# Tuning an antibody Fv against a GTF2I repeat domain-containing protein

Target, from general transcription factor II-I repeat domain-containing protein 1: GSSGSSGLREQVQDLFNKKYGEALGIKYPVQVPYKRIKSNPGSVIIEGLPPGIPFRKPCTFGSQNLERILAVADKIKFTVTRPFQGLIPKPDESGPSSG

Starting antibody, heavy and light variable domains: VH: EVQLVESGGGLVQPGGSLRLSCAASGYTIRKHMMNWVRQAPGKGLEWVGRIYTAVRLIQYSGKFKGRFTISADTSKNTAYLQMNSLRAEDTAVYYCAREMTSSKEDDEVWGQGTLVTVSS VL: DIQMTQSPSSLSASVGDRVTITCRSSQSLKYSYSYVLLEWYQQKPGKAPKLLIYKYDELQSGVPSRFSGSGSGTDFTLTISSLQPEDFATYYCFQDMRLPPTFGQGTKVEIK

Predicted starting complex, target first:
């Protein structure tokens, strides 16, 4: 049976946020600024992704690629060469769950 | 060797001001979160605030309500805690501490503390 | 603010004893993904605190294996499996899940 790809997307999103926080020198996950990274080539270097998988928002991947990314989680490394200015909130700290 | 050294503590009257310094060596403060923590004599630890200069993040405990301001000068590799409108209950040893990173490559480091005494 | 309540406030123990200190948060420290920023610190008189445990159960480098952390939700525990003379100190828990980060009031461990 297949897992829901939305669960895999959340797991990869959490992984990338953890790796980004590590690269910033912060002990908690930080929401990856995909748009800013795209607009500023070289500002964040991502290594260790599976062959043929570009760095993109997790919602743009199918479950096979999401599973491949999770399988090499320990090899993925972010390096921030030019940190962006602004506040760095925790990804989900202030959102009360109404469910 | 990574070290943090606080300075600027001393005796001050209520209503007065002091600026504490946290001079770092062995690493550069720009890309590391640094916290200020205080401890009143015989009491527990209390978080004051923190700064991450590379992204201009500064956060404060609401307990101090704008009386304290955190800043840094990366060219001097030094963080600061400006304390205004001091009260007797602000008497404490003040520490700066560099947070560990989530990757565990950089350990948490504390300074030795500097004593602030607010007394008539 | 999240209040962190430690129990006991103080204890006396002999070398070799198993010591358990608890820390209870006024709100759950659980996030939507599995991490918990709960730390344990040791402090000796006149010294800065020393980090022992991070992420509630991970041992900091250089800390003896007799120290361990456990817990979930609102209840967390620091255990010293066989108390040594150098372990007489005050211990603090600390949460950084919600602003402001907060410490417990401390637990003093004394030799008896």

Every structure and every verdict on binding here comes from computation, not from experiment. Residues are numbered sequentially along each chain, without an antibody numbering scheme.

The site takes in a helical stretch of the target from Glu10 to Leu24, the following loop from Gly25 to Pro29, and a segment from Val80 to Glu93. In the starting model, heavy CDR-H2 lies against target Leu24, Ile26 and Gln85 through Ile88, while CDR-H3 meets Glu22 and Gly25 through Lys27. Light Glu39 and Asp96 form salt bridges with target Lys27.

Each design is compared with the baseline, the best design so far, which is initially the starting antibody.

## The light-chain loops and heavy CDR-H3

The first design combines light tyrosine 31 to leucine with light tyrosine 33 to phenylalanine. With both in place, the antibody is predicted to bind about as before. In CDR-L1, Leu31 rests against target Asp92 and Phe33 against target Asp14, just as the tyrosines do. Neither hydroxyl appears essential, and neither replacement offers these acids a charged partner. The baseline stays.

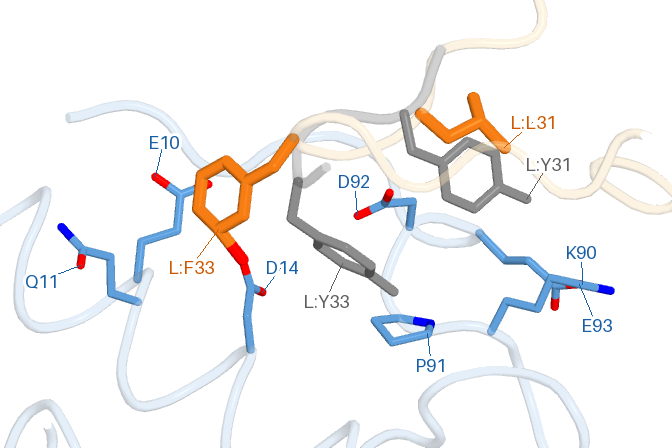
Light tyrosine 31 to leucine and tyrosine 33 to phenylalanine near target Asp14 and Asp92, with old side chains gray, new ones orange and target residues blue. Only one of the repeated predictions is pictured each time, with dashes for its possible hydrogen bonds; the discussion ignores those that don't recur across predictions.

Under heavy methionine 100 to glutamine, the modelled interaction is essentially unaffected. Either side chain at this CDR-H3 position only grazes target Lys27, so a change in polarity probably has little to act on. Elsewhere, heavy Leu57 picks up a contact with target Ile88, but the mutation is not kept.

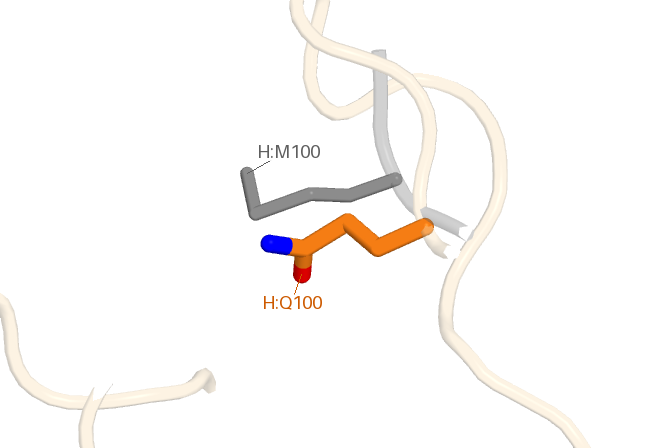
Heavy methionine 100 to glutamine, with no target residue near enough to be drawn.

The computed outcome of light arginine 98 to valine is no real change. The CDR-L3 arginine brushes target Lys90, and valine has no consistent contact at all. Heavy Arg56 loses its hydrogen bond to target Gln85, while heavy Leu57 again reaches Ile88. Position 98 seems peripheral, and the arginine remains.

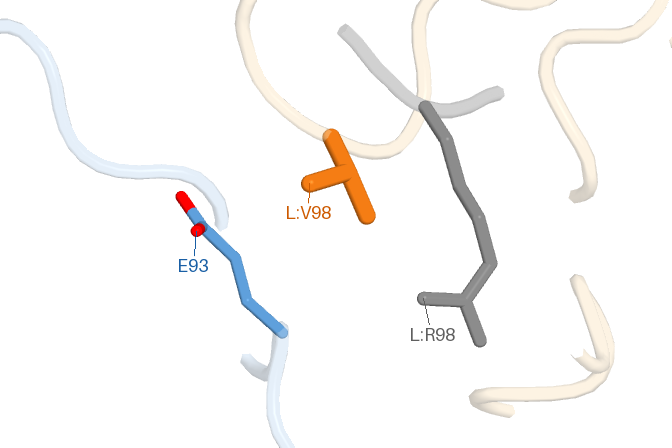
Light arginine 98 to valine, shown with target Glu93.

The antibody carrying light tyrosine 35 to methionine is expected to associate about as readily as the baseline. Tyrosine packs against target Pro29, and the flexible methionine reaches both Pro29 and Lys18. However, the pose shifts, and heavy Ser102 loses its packing on target Lys27 and a hydrogen bond to the Ile26 backbone. Gain and loss may cancel, and the tyrosine stays.

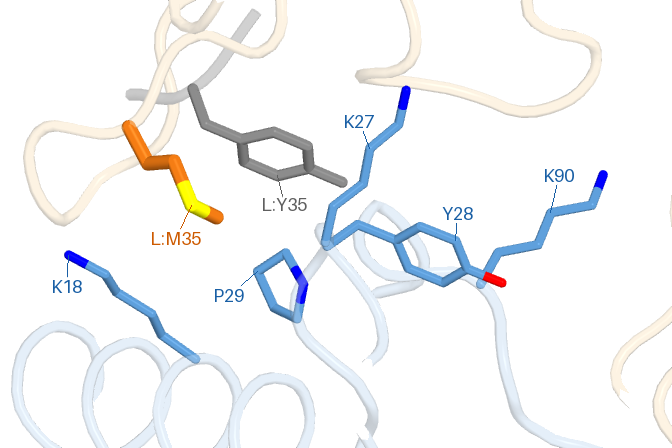
Light tyrosine 35 to methionine among target Lys18, Lys27, Tyr28 and Pro29.

## Along the target helix and its adjoining loop

I'd call light tyrosine 33 to arginine a winner for predicted binding. Where tyrosine simply lies against target Asp14, arginine forms a salt bridge with it and also packs on Glu10. Heavy Leu57 contacts target Ile88 too, though that also happens in neutral designs. Since phenylalanine brings no gain in the earlier pair, the likely benefit is a positive charge facing an acidic side of the helix. This design becomes the baseline.

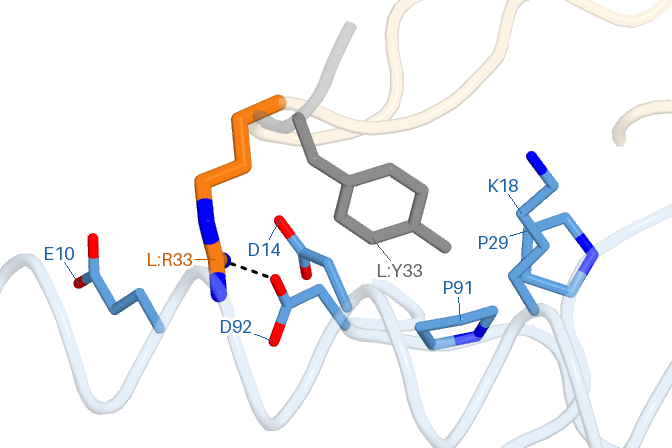
Light tyrosine 33 to arginine beside target Glu10, Asp14 and Lys18.

Once heavy serine 102 to isoleucine is added, the antibody is predicted to bind more tightly. Serine touches target Lys27 and hydrogen bonds to the Ile26 backbone through both its hydroxyl and its main chain. Isoleucine gives up the hydroxyl but keeps the main-chain bond, and packs against Lys18, Glu22, Lys27, Tyr28 and Pro29.

Charged residues have nonpolar stems, so even this polar-looking surface can cradle a hydrophobic side chain. Filling the space plausibly outweighs the lost hydrogen bond. The mutation joins the baseline.

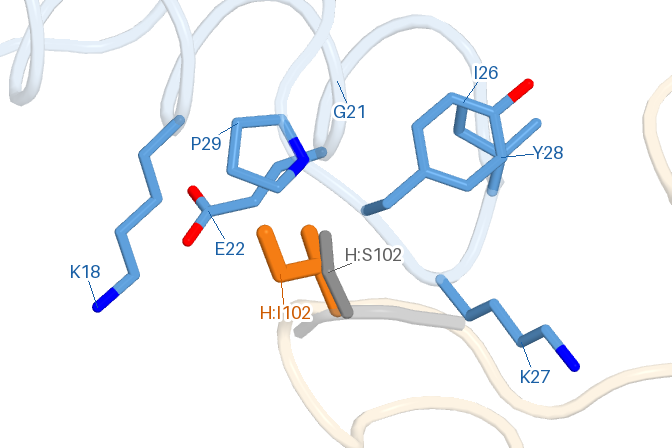
Heavy serine 102 to isoleucine, surrounded by target Lys18, Glu22, Ile26, Lys27, Tyr28 and Pro29.

## Around target Ile88 and the residues beyond it

With heavy methionine 33 to tryptophan, the modelled interaction is strongly disfavoured. In the current baseline, this CDR-H1 methionine makes only glancing contact with target Ile88. The tryptophan design yields no reliable placement on the target, so its contacts cannot explain the result. One possibility is that the rigid indole needs more room than the site offers. Methionine is retained.

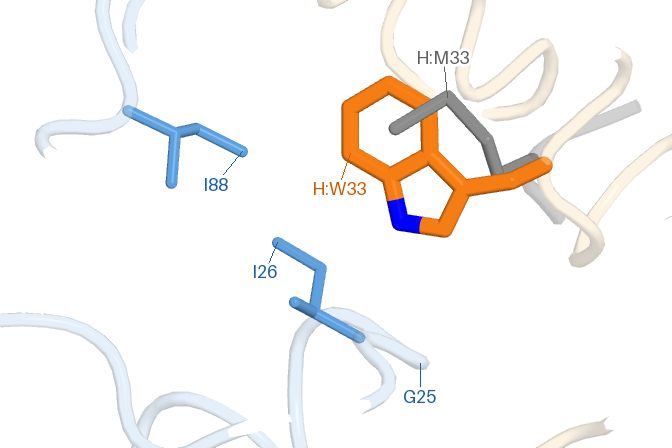
Heavy methionine 33 to tryptophan near target Gly25, Ile26 and Ile88.

For light tyrosine 31 to isoleucine, the prediction is little change in engagement. Tyrosine now packs on target Lys90 and Pro91, whereas isoleucine just skims Asp92 and Glu93. Together with the earlier leucine, this suggests that the ring contributes little here. The baseline is unchanged.

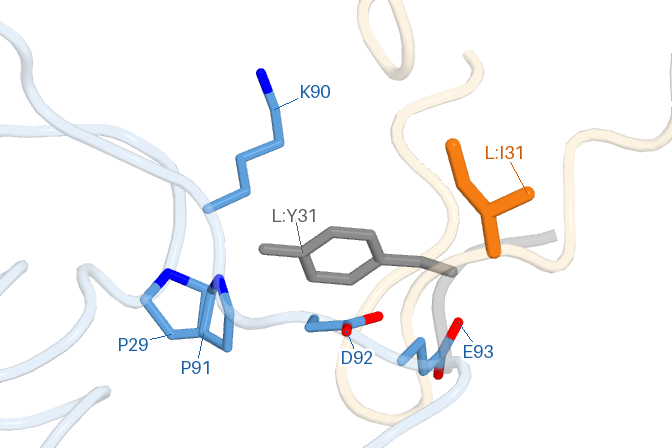
Light tyrosine 31 to isoleucine alongside target Lys90, Pro91, Asp92 and Glu93.

The variant with heavy leucine 57 to arginine is expected to associate far less readily than the baseline. The CDR-H2 leucine packs on target Leu87 and Ile88, a natural hydrophobic match. Arginine instead hydrogen bonds to the backbone of Leu24 and Gly25 in a shifted pose.

Heavy Tyr52 trades its bond to the target Leu24 backbone for one to Glu22 and loses its packing on Ile26 and Ile88. Heavy Arg50 also comes close to the like-charged target Lys27. The new hydrogen bonds apparently cannot make up for the disrupted nonpolar patch, and leucine stays.

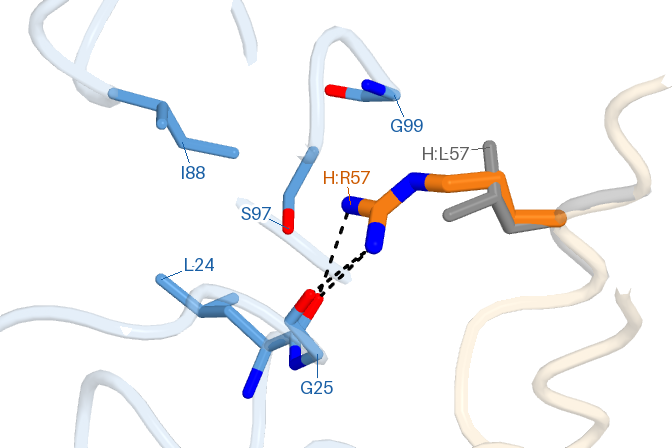
Heavy leucine 57 to arginine near target Leu24, Gly25 and Ile88, with the old binder laid onto the new pose.

I'd call heavy tyrosine 52 to tryptophan a loser for predicted binding, by a wide margin. Tyrosine does two jobs in CDR-H2, hydrogen bonding to the target Leu24 backbone and packing against Leu24, Ile26 and Ile88. With tryptophan, no trustworthy complex emerges. A larger ring without the hydroxyl may be unable to reproduce that fit, so the mutation is dropped.

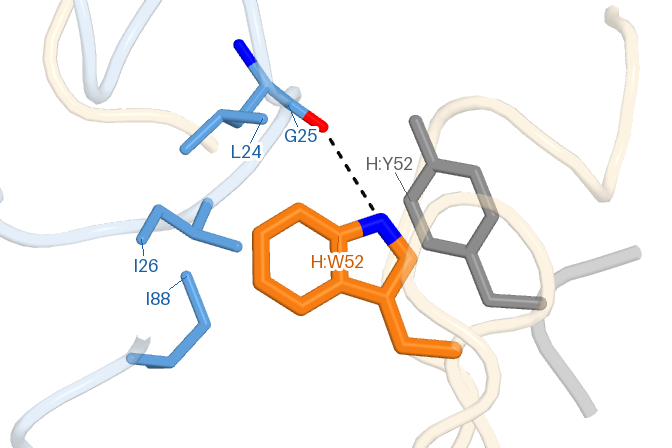
Heavy tyrosine 52 to tryptophan beside target Leu24, Gly25, Ile26 and Ile88.

## Heavy CDR-H1 and target Val80 to Pro83

After heavy lysine 31 to arginine, the antibody is predicted to hold the target more tightly. In this baseline, lysine sits at the fringe of target Leu24, Gly25 and Val80. Arginine hydrogen bonds to the backbone of Val80 and Thr81 and packs on Pro83. Elsewhere, light Tyr31 gains contact with target Asp92, and heavy Arg56 stops packing on Gln85. The charge is the same, so closer engagement of this patch is the likelier explanation. Arginine is carried forward.

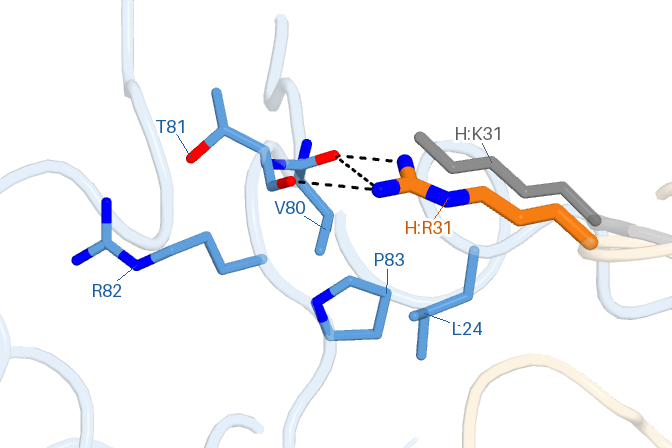
Heavy lysine 31 to arginine next to target Val80, Thr81, Arg82 and Pro83.

Taking that heavy arginine 31 to methionine leaves the modelled interaction much the same. Methionine replaces the hydrogen bonds with packing on target Leu24 and Val80, and still meets Pro83. Heavy Ala54 loses its backbone bond to target Gln85, and heavy Val55 its contact with Ile88. Arginine's hydrogen bonds thus seem to be just one way to engage a patch that also accepts a long nonpolar side chain. The baseline keeps arginine.

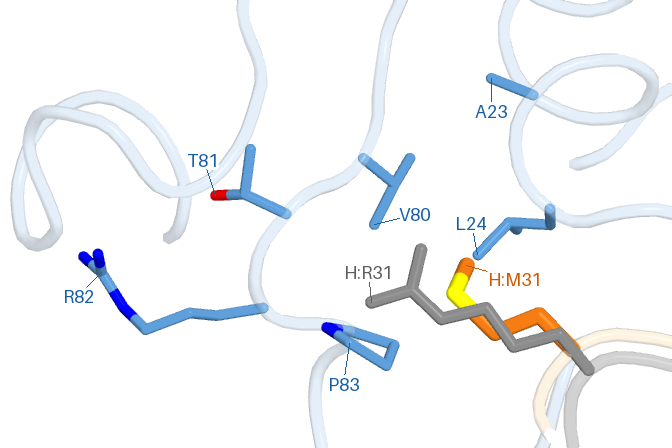
Heavy arginine 31 to methionine near target Leu24, Val80, Thr81 and Pro83.

## Across CDR-L1, CDR-H3 and CDR-H2

The computed effect of light serine 32 to alanine is negligible. Both small side chains make only marginal contact with target Asp92, so the hydroxyl probably does little for the interface. Serine stays.

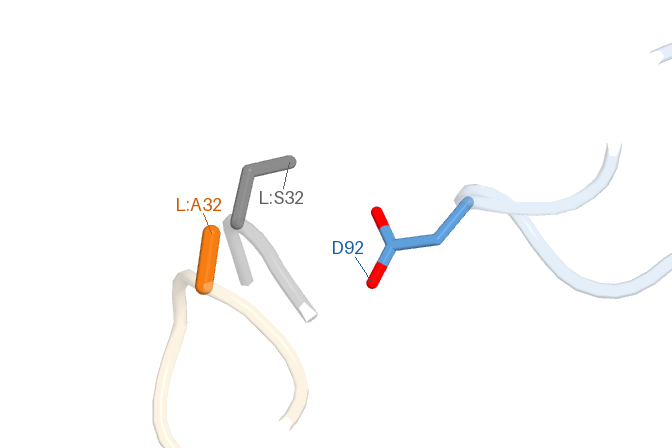
Light serine 32 to alanine, shown with target Asp92.

The design pairing heavy methionine 100 to arginine with heavy serine 103 to arginine is expected to associate more readily than the baseline. Position 100 only grazes target Ile26 and Lys27, before and after. At 103, arginine keeps serine's packing on target Glu22 and adds a hydrogen bond to its backbone.

Positive charge generally suits the end of a helix where backbone carbonyls are exposed, which may help here. The visible change is at 103, but neither arginine is tested alone, so the credit belongs to the pair. Both enter the baseline.

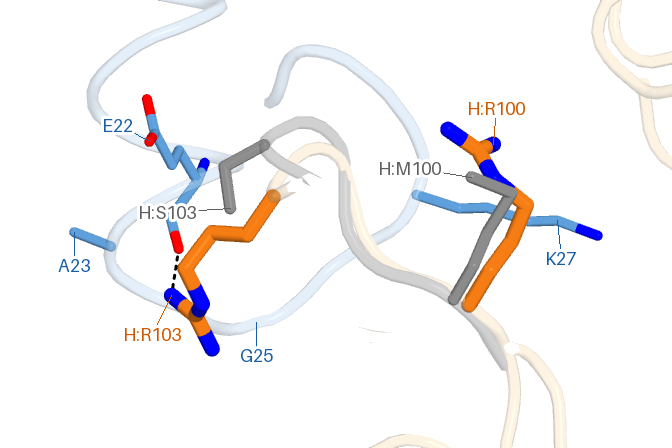
Heavy methionine 100 to arginine and serine 103 to arginine, with target Glu22, Ala23, Gly25 and Lys27.

I'd call heavy tyrosine 52 to alanine a large loss for predicted binding. Tyrosine's bond to the target Leu24 backbone and its packing on Ile26 and Ile88 vanish, and alanine finds no lasting contact. The pose moves, pulling heavy Arg31 off target Val80, Thr81 and Pro83 and bringing heavy Arg50 near Lys27. Light Tyr31 finds target Tyr28 and Pro29, evidently without compensating. Since both a larger and a smaller residue fare badly, tyrosine probably anchors the pose through its particular shape and hydroxyl. It is kept.

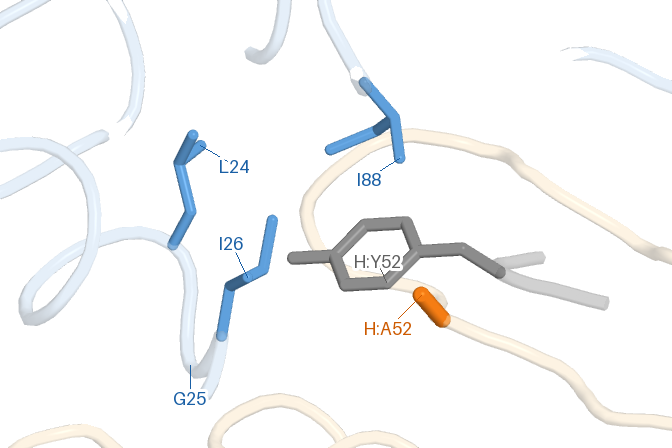
Heavy tyrosine 52 to alanine beside target Leu24, Gly25, Ile26 and Ile88.

## What the target asks of a binder

The best design carries light tyrosine 33 to arginine, heavy serine 102 to isoleucine, heavy lysine 31 to arginine, heavy methionine 100 to arginine and heavy serine 103 to arginine. It is predicted to bind far better than the starting antibody, with a confidently modelled interface.

Its sequence is: VH: EVQLVESGGGLVQPGGSLRLSCAASGYTIRRHMMNWVRQAPGKGLEWVGRIYTAVRLIQYSGKFKGRFTISADTSKNTAYLQMNSLRAEDTAVYYCARERTIRKEDDEVWGQGTLVTVSS VL: DIQMTQSPSSLSASVGDRVTITCRSSQSLKYSRSYVLLEWYQQKPGKAPKLLIYKYDELQSGVPSRFSGSGSGTDFTLTISSLQPEDFATYYCFQDMRLPPTFGQGTKVEIK

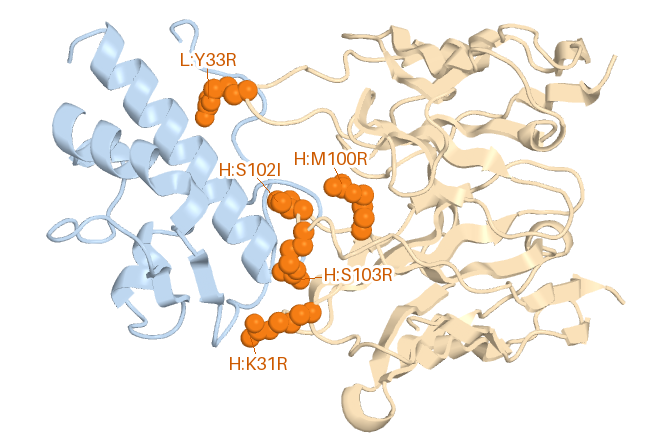
The whole final complex, with the target pale blue, the binder pale orange and side chains that differ from the start as orange spheres.

The predictions favor a central anchor of tyrosine at heavy 52 and hydrophobic leucine at heavy 57, covering target Ile26, Leu87 and Ile88. Beside it, they favor a branched nonpolar residue at heavy 102, nestled between the helix and the Lys27 to Pro29 loop. At heavy 31, arginine or methionine can engage the Val80 to Pro83 patch.

Charge is favored in particular places: arginine at light 33 opposite target Glu10 and Asp14, and the arginine pair at heavy 100 and 103, the latter meeting Glu22. Acidic light Glu39 and Asp96 still pair with target Lys27 in the final model, although no mutation tests them.

The substitutions tried at light 31, 32, 35 and 98 make little predicted difference. The changes to avoid, according to the models, cluster around target Ile88: tryptophan at heavy 33, a larger or much smaller replacement for heavy Tyr52, and arginine in place of heavy Leu57.